# Antibody substitutions at the surface of a HindI endonuclease subunit-like domain

The binder, an antibody Fv, covered two neighboring stretches of helix and loop, one with exposed backbone beside acidic side chains and the other with a mix of charged residues and prolines. This surface belonged to the Type I restriction enzyme HindI endonuclease subunit-like C-terminal domain-containing protein from Eubacteriales. All structures and binding outcomes here were computational estimates, and none was measured.

Target sequence: MLPETKVHQSQMELTYEEKAFFDVLTADPEVIKSMESDILIKIAKELAKTIRDNLSHAWHEKAQTQAKMRKEIKRLLRKYDYPPNKSEKAIQQVLEQARLQCIYNKSLVAK

Starting design: VH: EVKLQESGGGLVQPGGSLKLSCATSGFTFSSYYMYWVRQTPEKRLEWVAYIKAKSGNTYYPDTVKGRFTISRDNAKNTLYLQMSRLKSEDTAMYYCARQLRRGVLEYWGQGTTVTVSS VL: DIVLTQSPSSLSASLGDTITITCHASQNIEDYLSWYQQKPGNIPKLLIYKDGTLHTGVPSRFSGSGSGTGFTLTISSLQPEDIATYYCQQSYTSDITFGGGTKLEIK

Folding the sequences together gives this model.
């Protein structure tokens, strides 16, 4: 389910992974109020790409790899002026979503 | 080249209303968040409103919420502040300002004075 | 609201001095602090914004430092045109707030 957005104005489709990150980013209503929806869509797409580009086997279990990923997510949120007072919770939730996506994909492959 | 010019200030009685304007030029007005910031006679700076560029969503501190309305006319490159139920505490120089980054105000107008006194 | 407390409220200094002005935030605001200069009779002018970045055209004798709750504006080689009131401002929250100002005078 997509939160209330202006996706039709962008004409862009969100993949499953991008939609999941978009939902995480927009969980706090103040974020929706303070940011343009097309920017939030861009952040979601770049998050999915950043996480995909930095994927490694069991990345979610390695502290050094998670620290690098966290730094990249924070850099991306800061680039787009995501509200800094909402960023730490969003980073934690993005990492958790990425971990769940990684586990899901690993489960499918193992079978 | 960026120009911001406020107008519409004046003397009003408590309970009165005023509408301020901020004429802009030298930039793509519709691409920028715009702010109203006031400076009290004691020289304190206080944010009173901002408006998003595209959606036009508006935001206010509790001190003016429900009494002030920020708006924009992107076709006329003009920002507005409708002030109602004015109080003596609203006496200030009112500036419009253009955002550089979230909450960072790069260009300020010359200001327009609002005096609320009985 | 995030309260910013500036110190001192006023100071006098001599030309050529290096002076510092401090800004204390009531909570951690990371590096989301800006500094503005307002010369007598003039409008506020952005000097420095987040992480100590100098705004275009601001002389390098101005510098900003700090993070978390404590921030410092430093003006080296004080010039006559630096007579002004200086304000800090946080943008960590959408409800941006300003410090009370520091009035700088030349002895």
């Amino acid at each position: 389910m997509l939160p209330e957005t202006k996706v039709h104005q962008s004409q862009m489709e969100l993949t499953y992974e991008e939609k999941a990150f978009f939902d995480v980013l927009t969980a706090d209503p103040e974020v929706i109020k303070s940011m343009e929806s097309d920017i939030l869509i861009k952040i979601a797409k770049e998050l999915a790409k950043t996480i995909r580009d930095n994927l490694s086997h069991a990345w979610h279990e390695k502290a050094q790899t998670q620290a690098k990923m966290r730094k990249e997510i924070k850099r991306l949120l800061r680039k787009y002026d995501y509200p800094p007072n909402k960023s730490e919770k969003a980073i934690q939730q993005v990492l958790e979503q990425a971990r769940l996506q990684c586990i899901y994909n690993k489960s499918l492959v193992a079978k | 080249e960026v120009k911001l010019q406020e107008s519409g200030g004046g003397l009003v009685q408590p309970g009165g209303s005023l509408k301020l304007s901020c004429a802009t030029s030298g930039f793509t007005f519709s691409s920028y968040y715009m702010y109203w910031v006031r400076q009290t006679p004691e020289k304190r700076l206080e944010w009173v409103a901002y408006i998003k560029a595209k959606s036009g969503n508006t935001y206010y501190p509790d001190t003016v919420k429900g009494r002030f309305t920020i708006s924009r006319d992107n076709a006329k490159n003009t920002l507005y502040l409708q002030m109602s139920r004015l109080k003596s505490e609203d006496t200030a120089m009112y500036y419009c300002a253009r955002q550089l980054r979230r909450g960072v105000l790069e260009y300020w107008g010359q200001g327009t004075t609002v005096t609320v006194s009985s | 609201d995030i309260v910013l407390t500036q110190s001192p409220s006023s100071l006098s200094a001599s030309l050529g001095d290096t002076i510092t002005i401090t800004c204390h935030a009531s909570q951690n605001i990371e590096d989301y602090l800006s500094w503005y200069q307002q010369k007598p009779g003039n409008i506020p002018k952005l000097l420095i914004y987040k992480d100590g970045t100098l705004h275009t055209g601001v002389p390098s004798r101005f510098s900003g430092s700090g993070s978390g709750t404590g921030f410092t504006l430093t003006i080296s080689s004080l010039q006559p045109e630096d007579i002004a009131t200086y304000y800090c401002q946080q943008s960590y929250t959408s409800d941006i707030t300003f410090g009370g100002g520091t009035k700088l005078e030349i002895k």

Residues were numbered sequentially along each chain, without an antibody numbering scheme. In the starting model, CDR-H2 lay along target I32 to D38, CDR-H3 met target D81 to P84, and the light chain faced target K74, R78, D81, P84 and N85. Each trial was built on and compared with the reference, meaning the best design up to that point.

## CDR-H3 and the light chain around target R78 to N85

Trial 1, light-chain T93N, ranked about level with the starting design and was not kept. Threonine had rested against target N85, which asparagine only grazed. Hydrogen bonds appeared from heavy-chain R102 to target S34 and between the backbones of light-chain Y92 and target N85, perhaps offsetting the lost packing.

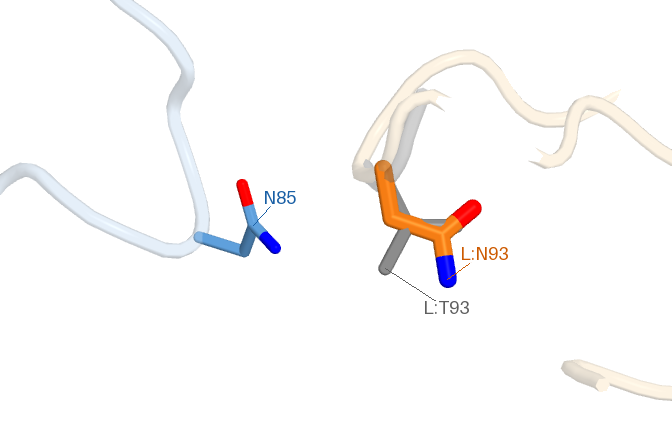
Light-chain T93N is shown with the old side chain in gray, the new one in orange and target N85 in blue. Only one of the repeated predictions is pictured each time, with dashes for its possible hydrogen bonds; a bond that most other predictions lack is treated as absent in the text.

Trial 2, heavy-chain R102M / light-chain Y92R, was strongly disfavored by the calculation. Heavy-chain R102 had lain across target D81, P83 and P84, with its backbone hydrogen-bonded to D81, while light-chain Y92 had covered P84 and N85. The variant could not be placed reliably on the target, so no new contacts were available to explain the drop.

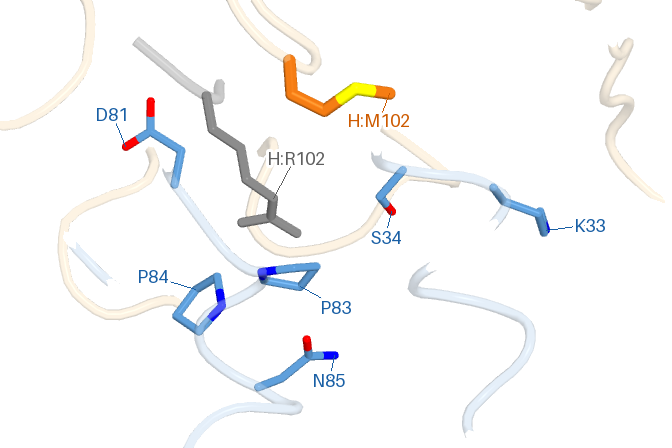
Heavy-chain R102M is shown with target S34, D81, P83 and P84.

In trial 3, heavy-chain R102Y / light-chain D31E ranked far lower. The same arginine was replaced, this time along with the aspartate that had formed a salt bridge with target R78. Glutamate preserved the charge on a longer side chain, but with no dependable model of the complex, the cause remained open.

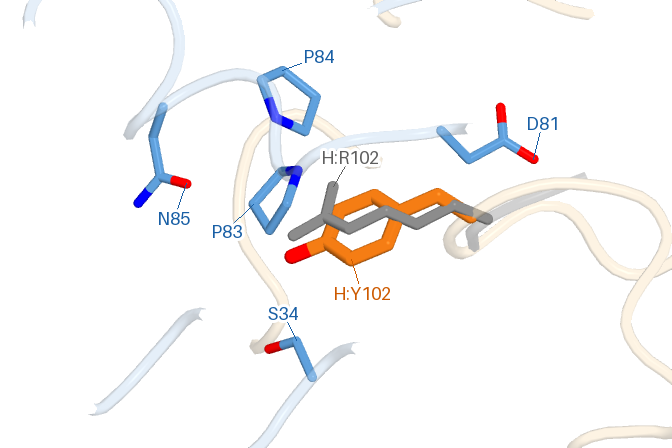
Heavy-chain R102Y appears beside target S34, D81 and P83 to N85.

## The heavy chain near target S34 and CDR-L2 near R78

Trial 4, heavy-chain Y59F / light-chain K50R, was favored by the calculation and became the reference. Without its hydroxyl, heavy-chain residue 59 lost a hydrogen bond to the backbone of target K33, but the ring now touched S34 as well, and heavy-chain N57 bonded to that backbone instead. Light-chain R50 retained the salt bridge with target D81 and added a hydrogen bond to the backbone of R78, though it remained near that residue's positive charge. Either substitution could have supplied the gain.

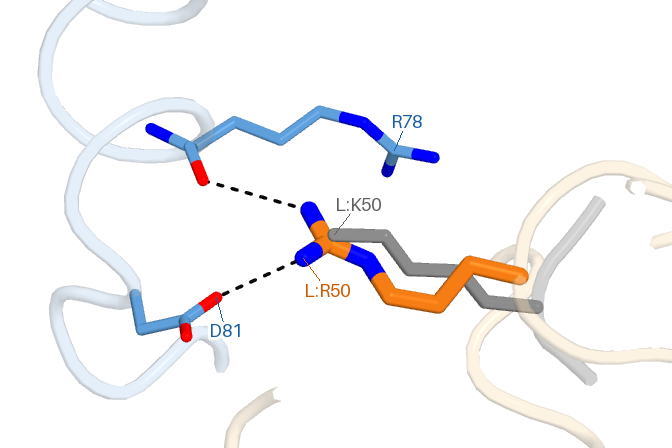
Light-chain K50R is shown with target R78 and D81.

With heavy-chain Y50W, the design in trial 5 was expected to be a stronger binder, and it was carried forward. Tyrosine had scarcely reached target S34, whereas the larger tryptophan settled against it. The hydrogen bonds just acquired by heavy-chain N57 and light-chain R50 disappeared, which suggested that filling the space beside target S34 outweighed them.

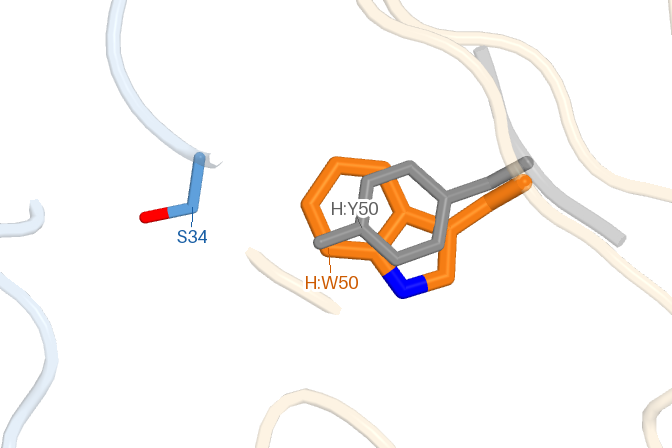
Heavy-chain Y50W appears next to target S34.

Trial 6 introduced heavy-chain Y33D / light-chain R50L, which ranked higher and became the reference. Heavy-chain Y33 had hydrogen-bonded to the backbone of target S34 and E36. Aspartate gave this up and put a negative charge near E36, so its own contacts did not explain the gain. Light-chain L50 lost the salt bridge with target D81 but lay against R78 without repelling it, a plausible benefit.

CDR-H2 also rearranged its hydrogen bonds. Heavy-chain K52 moved from the backbone of target I32 and K33 to that of S34, while heavy-chain S55 and N57 bonded to target E36 and K33, respectively.

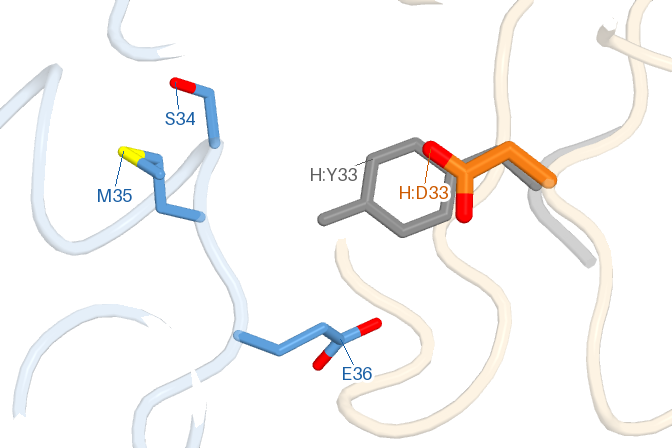
Heavy-chain Y33D is shown with target S34, M35 and E36.

## The light-chain rim and the tip of CDR-H2

The calculation disfavored trial 7, light-chain Y32M/S91F. Methionine touched target P84 as tyrosine had, and phenylalanine, despite its bulk, made as little contact with that proline as serine. Light-chain E30 came near the like-charged target E88. These modest changes gave no clear explanation.

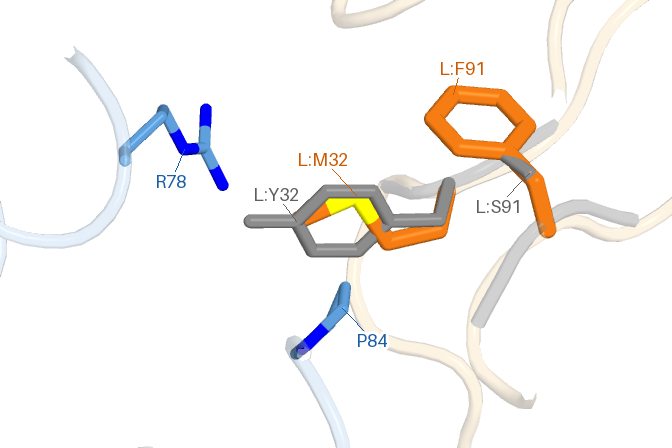
Light-chain Y32M/S91F is shown with target R78 and P84.

In trial 8, light-chain Y32H/Y92D was expected to give a weaker binder. Histidine still met target P84. Aspartate kept the packing and backbone hydrogen bond with target N85 but lost contact with P84, and light-chain E30 again approached target E88. Aromatic rings pack well against proline, so losing that cover may have contributed.

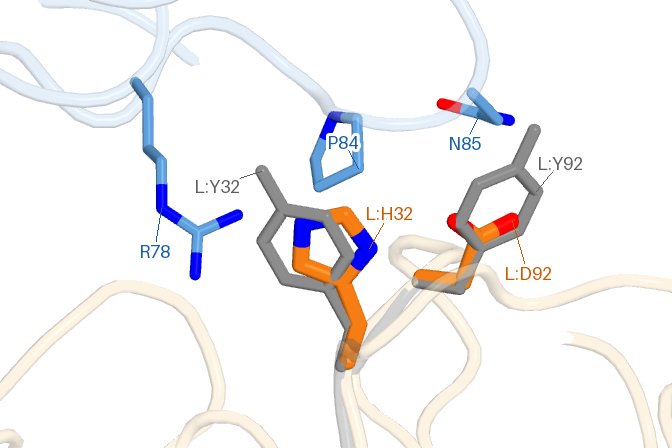
Light-chain Y32H/Y92D appears with target R78, P84 and N85.

Light-chain E30L, in trial 9, left the ranking essentially unchanged and was not adopted. The salt bridge with target K74 vanished, and leucine found no lasting contact. That ion pair apparently added little, as is common where water competes for charged groups.

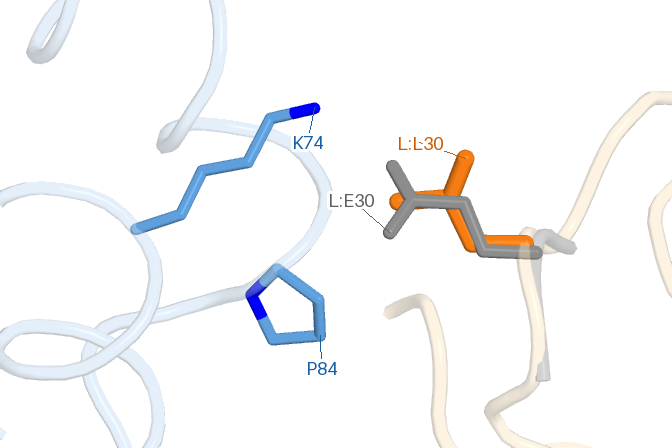
Light-chain E30L is shown near target K74 and P84.

Trial 10, heavy-chain K54R / light-chain Y32L, ranked about the same, and the reference stood. Arginine reproduced lysine's contacts with target E36 and its salt bridge with D38, while leucine maintained contact with target P84. Light-chain L50 lost touch with target R78, and light-chain E30 formed a salt bridge with that arginine while nearing target E88. The approach to E88 therefore did not always accompany a drop, and an aromatic ring at light-chain 32 was dispensable in this combination.

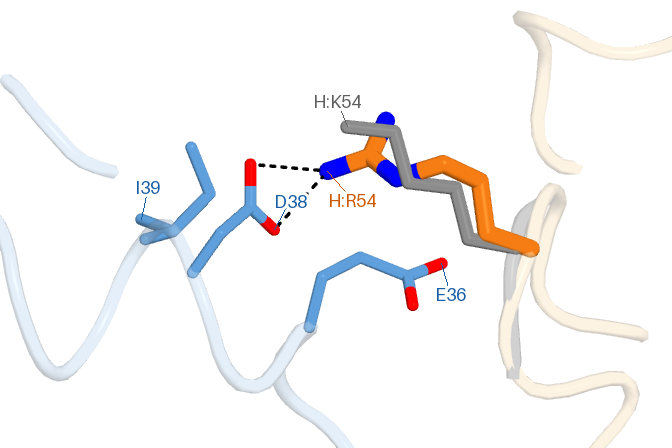
Heavy-chain K54R is shown with target E36, D38 and I39.

## CDR-H2 along the target backbone, with the CDR3 loops

In trial 11, heavy-chain N57Y / light-chain Y92L ranked far below the reference. Heavy-chain Y57 still touched target K33 but lacked asparagine's hydrogen bond to its backbone, and the neighboring heavy-chain T58 lost its bond to K33 too. Light-chain L92 covered target P84 and N85 without the backbone bond to N85. Since packing survived at both sites, the missing hydrogen bonds were a likely cause.

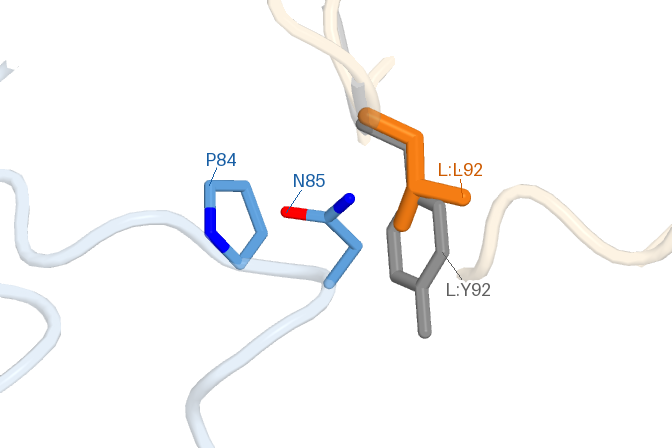
Light-chain Y92L appears beside target P84 and N85.

Trial 12, heavy-chain N57D/R101G, was expected to yield a much weaker binder. Heavy-chain N57 had bonded to the backbone of target K33, and heavy-chain R101 had paired with target D81 and bonded to the backbone of R78. Aspartate lacked the amide's hydrogen-bond donor, and glycine removed the charged side chain entirely. Either loss could have mattered, but the modelled complex was too uncertain to show new contacts.

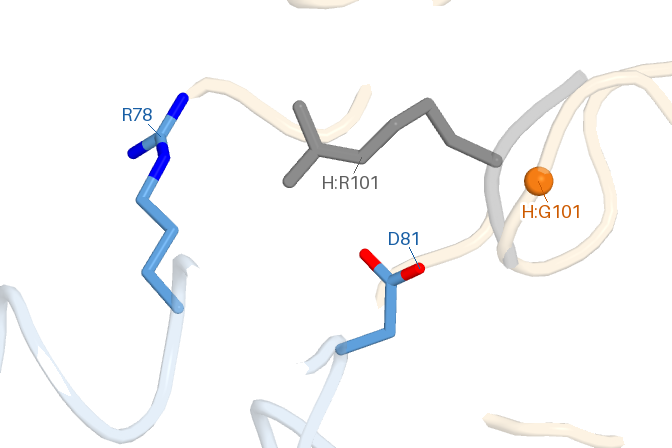
Heavy-chain R101G is shown with target R78 and D81.

The calculation was largely indifferent to heavy-chain K52L/S55R in trial 13, and the pair was not retained. Leucine stayed against target S34 without lysine's hydrogen bond. Arginine preserved serine's backbone bond to target E36 and also bonded to the backbone of I32 and M35. This may have compensated for the missing lysine and for contacts that heavy-chain N57 and T58 lost with target K33.

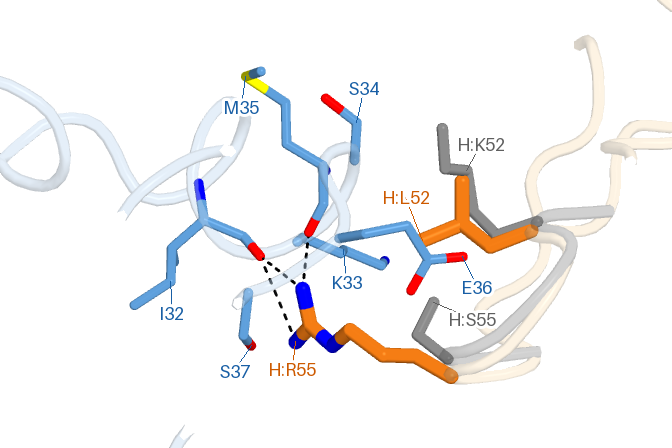
Heavy-chain K52L/S55R is shown along target I32 to S37.

## Both chains across the two target stretches

Trial 14, heavy-chain D33G / light-chain E30D, ranked lower. Glycine removed the negative charge near target E36, the shorter light-chain aspartate no longer paired with target K74, and neither held a steady contact. Hydrogen bonds from heavy-chain R102 to the backbone of target S34 and from light-chain Y92 to target N85 were also lost. Because trial 9 had shed the K74 salt bridge without penalty, added flexibility from glycine was a possible, though untested, explanation.

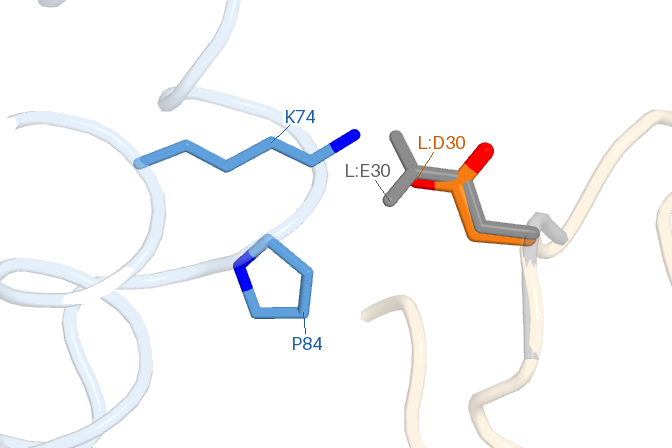
Light-chain E30D appears near target K74 and P84.

Heavy-chain R102P was disfavored by the calculation in trial 15. Arginine had linked the two stretches, hydrogen-bonding to target S34 and, through its own backbone, to D81, while also touching P83. Proline, which has neither that reach nor a backbone NH, only rested against D81. Heavy-chain A53 and R101 lost hydrogen bonds to target E36 and R78, respectively, suggesting that the disturbance spread.

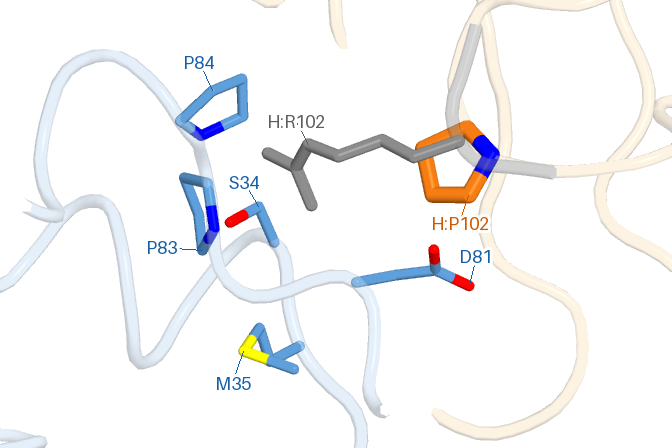
Heavy-chain R102P is shown with target S34, M35, D81, P83 and P84.

In trial 16, heavy-chain S55L/F59W ranked far lower. Leucine touched target E36 but lacked the backbone hydrogen bond seen with both serine and arginine. Tryptophan kept phenylalanine's contacts and extended to target E30, yet heavy-chain W50 came away from target S34, and heavy-chain D33 and K52 from E36. The added bulk may have unseated CDR-H2, although neither substitution was tested alone.

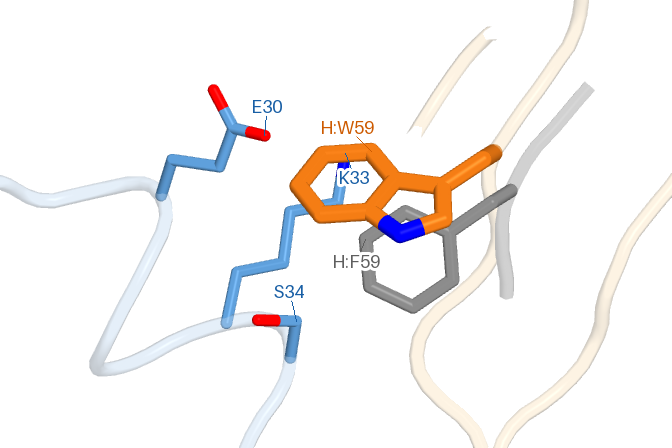
Heavy-chain F59W appears with target E30, K33 and S34.

Light-chain D31N/Y32H, in trial 17, was expected to make a weaker binder. Neutral asparagine lost the salt bridge with target R78 and hardly reached it, while histidine remained on P84. Light-chain L50 also left target R78, light-chain E30 neared target E88, and the hydrogen bonds lost in trial 14 disappeared again. The missing charge was a plausible cause, but histidine had also been present in the lower-ranked trial 8.

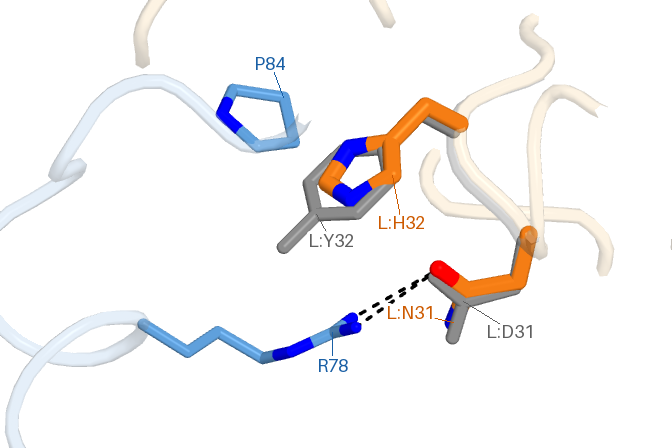
Light-chain D31N/Y32H is shown with target R78 and P84.

Trial 18, heavy-chain T58I / light-chain Y92K, ranked below the reference. Isoleucine retained the backbone hydrogen bond to target K33, and lysine retained tyrosine's packing against target P84 and N85 along with the backbone bond to N85. The contacts did not account for the decline.

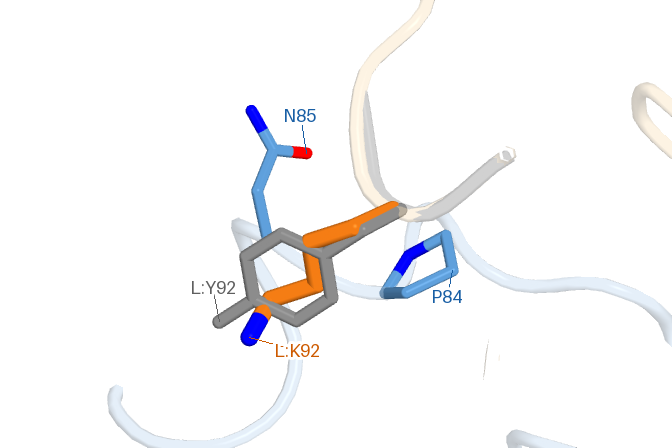
Light-chain Y92K appears beside target P84 and N85.

## The whole interface

The best design was the reference established in trial 6, which ranked far higher than the start and had a confidently predicted interface. It carried heavy-chain Y33D/Y50W/Y59F and light-chain K50L, the latter reached by way of arginine.

Final design: VH: EVKLQESGGGLVQPGGSLKLSCATSGFTFSSYDMYWVRQTPEKRLEWVAWIKAKSGNTFYPDTVKGRFTISRDNAKNTLYLQMSRLKSEDTAMYYCARQLRRGVLEYWGQGTTVTVSS VL: DIVLTQSPSSLSASLGDTITITCHASQNIEDYLSWYQQKPGNIPKLLIYLDGTLHTGVPSRFSGSGSGTGFTLTISSLQPEDIATYYCQQSYTSDITFGGGTKLEIK

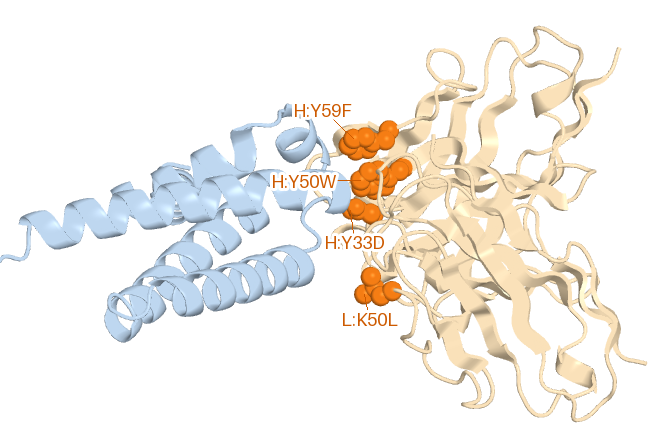
The final complex is shown with the target in pale blue, the binder in pale orange and the side chains that differ from the start as orange spheres.

Along target K33 to E36, the predictions favored aromatic packing combined with hydrogen bonds involving the backbone. Tryptophan at heavy-chain 50, against target S34, was the only gain traced to a single substitution. Heavy-chain F59 and D33 each arrived in a favored pair. The preferred arrangement also had a hydrogen-bond donor at heavy-chain 57 and kept the backbone of heavy-chain 53 to 55 bonded to target E36.

Around target R78 to N85, the predictions favored arginines at heavy-chain 101 and 102, the first pairing with target D81 and the second reaching across to S34. Target R78 was best met by an acidic residue at light-chain 31 and an uncharged, hydrophobic one at light-chain 50, and target P84 and N85 by tyrosine at light-chain 92. Except at heavy-chain 102, these preferences rested on paired substitutions. Light-chain 30 and 93 each tolerated a single substitution, without benefit.

The predictions argued against replacing heavy-chain N57, R101 or R102, or light-chain D31 or Y92, since every variant that did so ranked lower. They also argued against the added bulk of heavy-chain S55L/F59W, and generally against giving up backbone hydrogen bonds with nothing gained in return.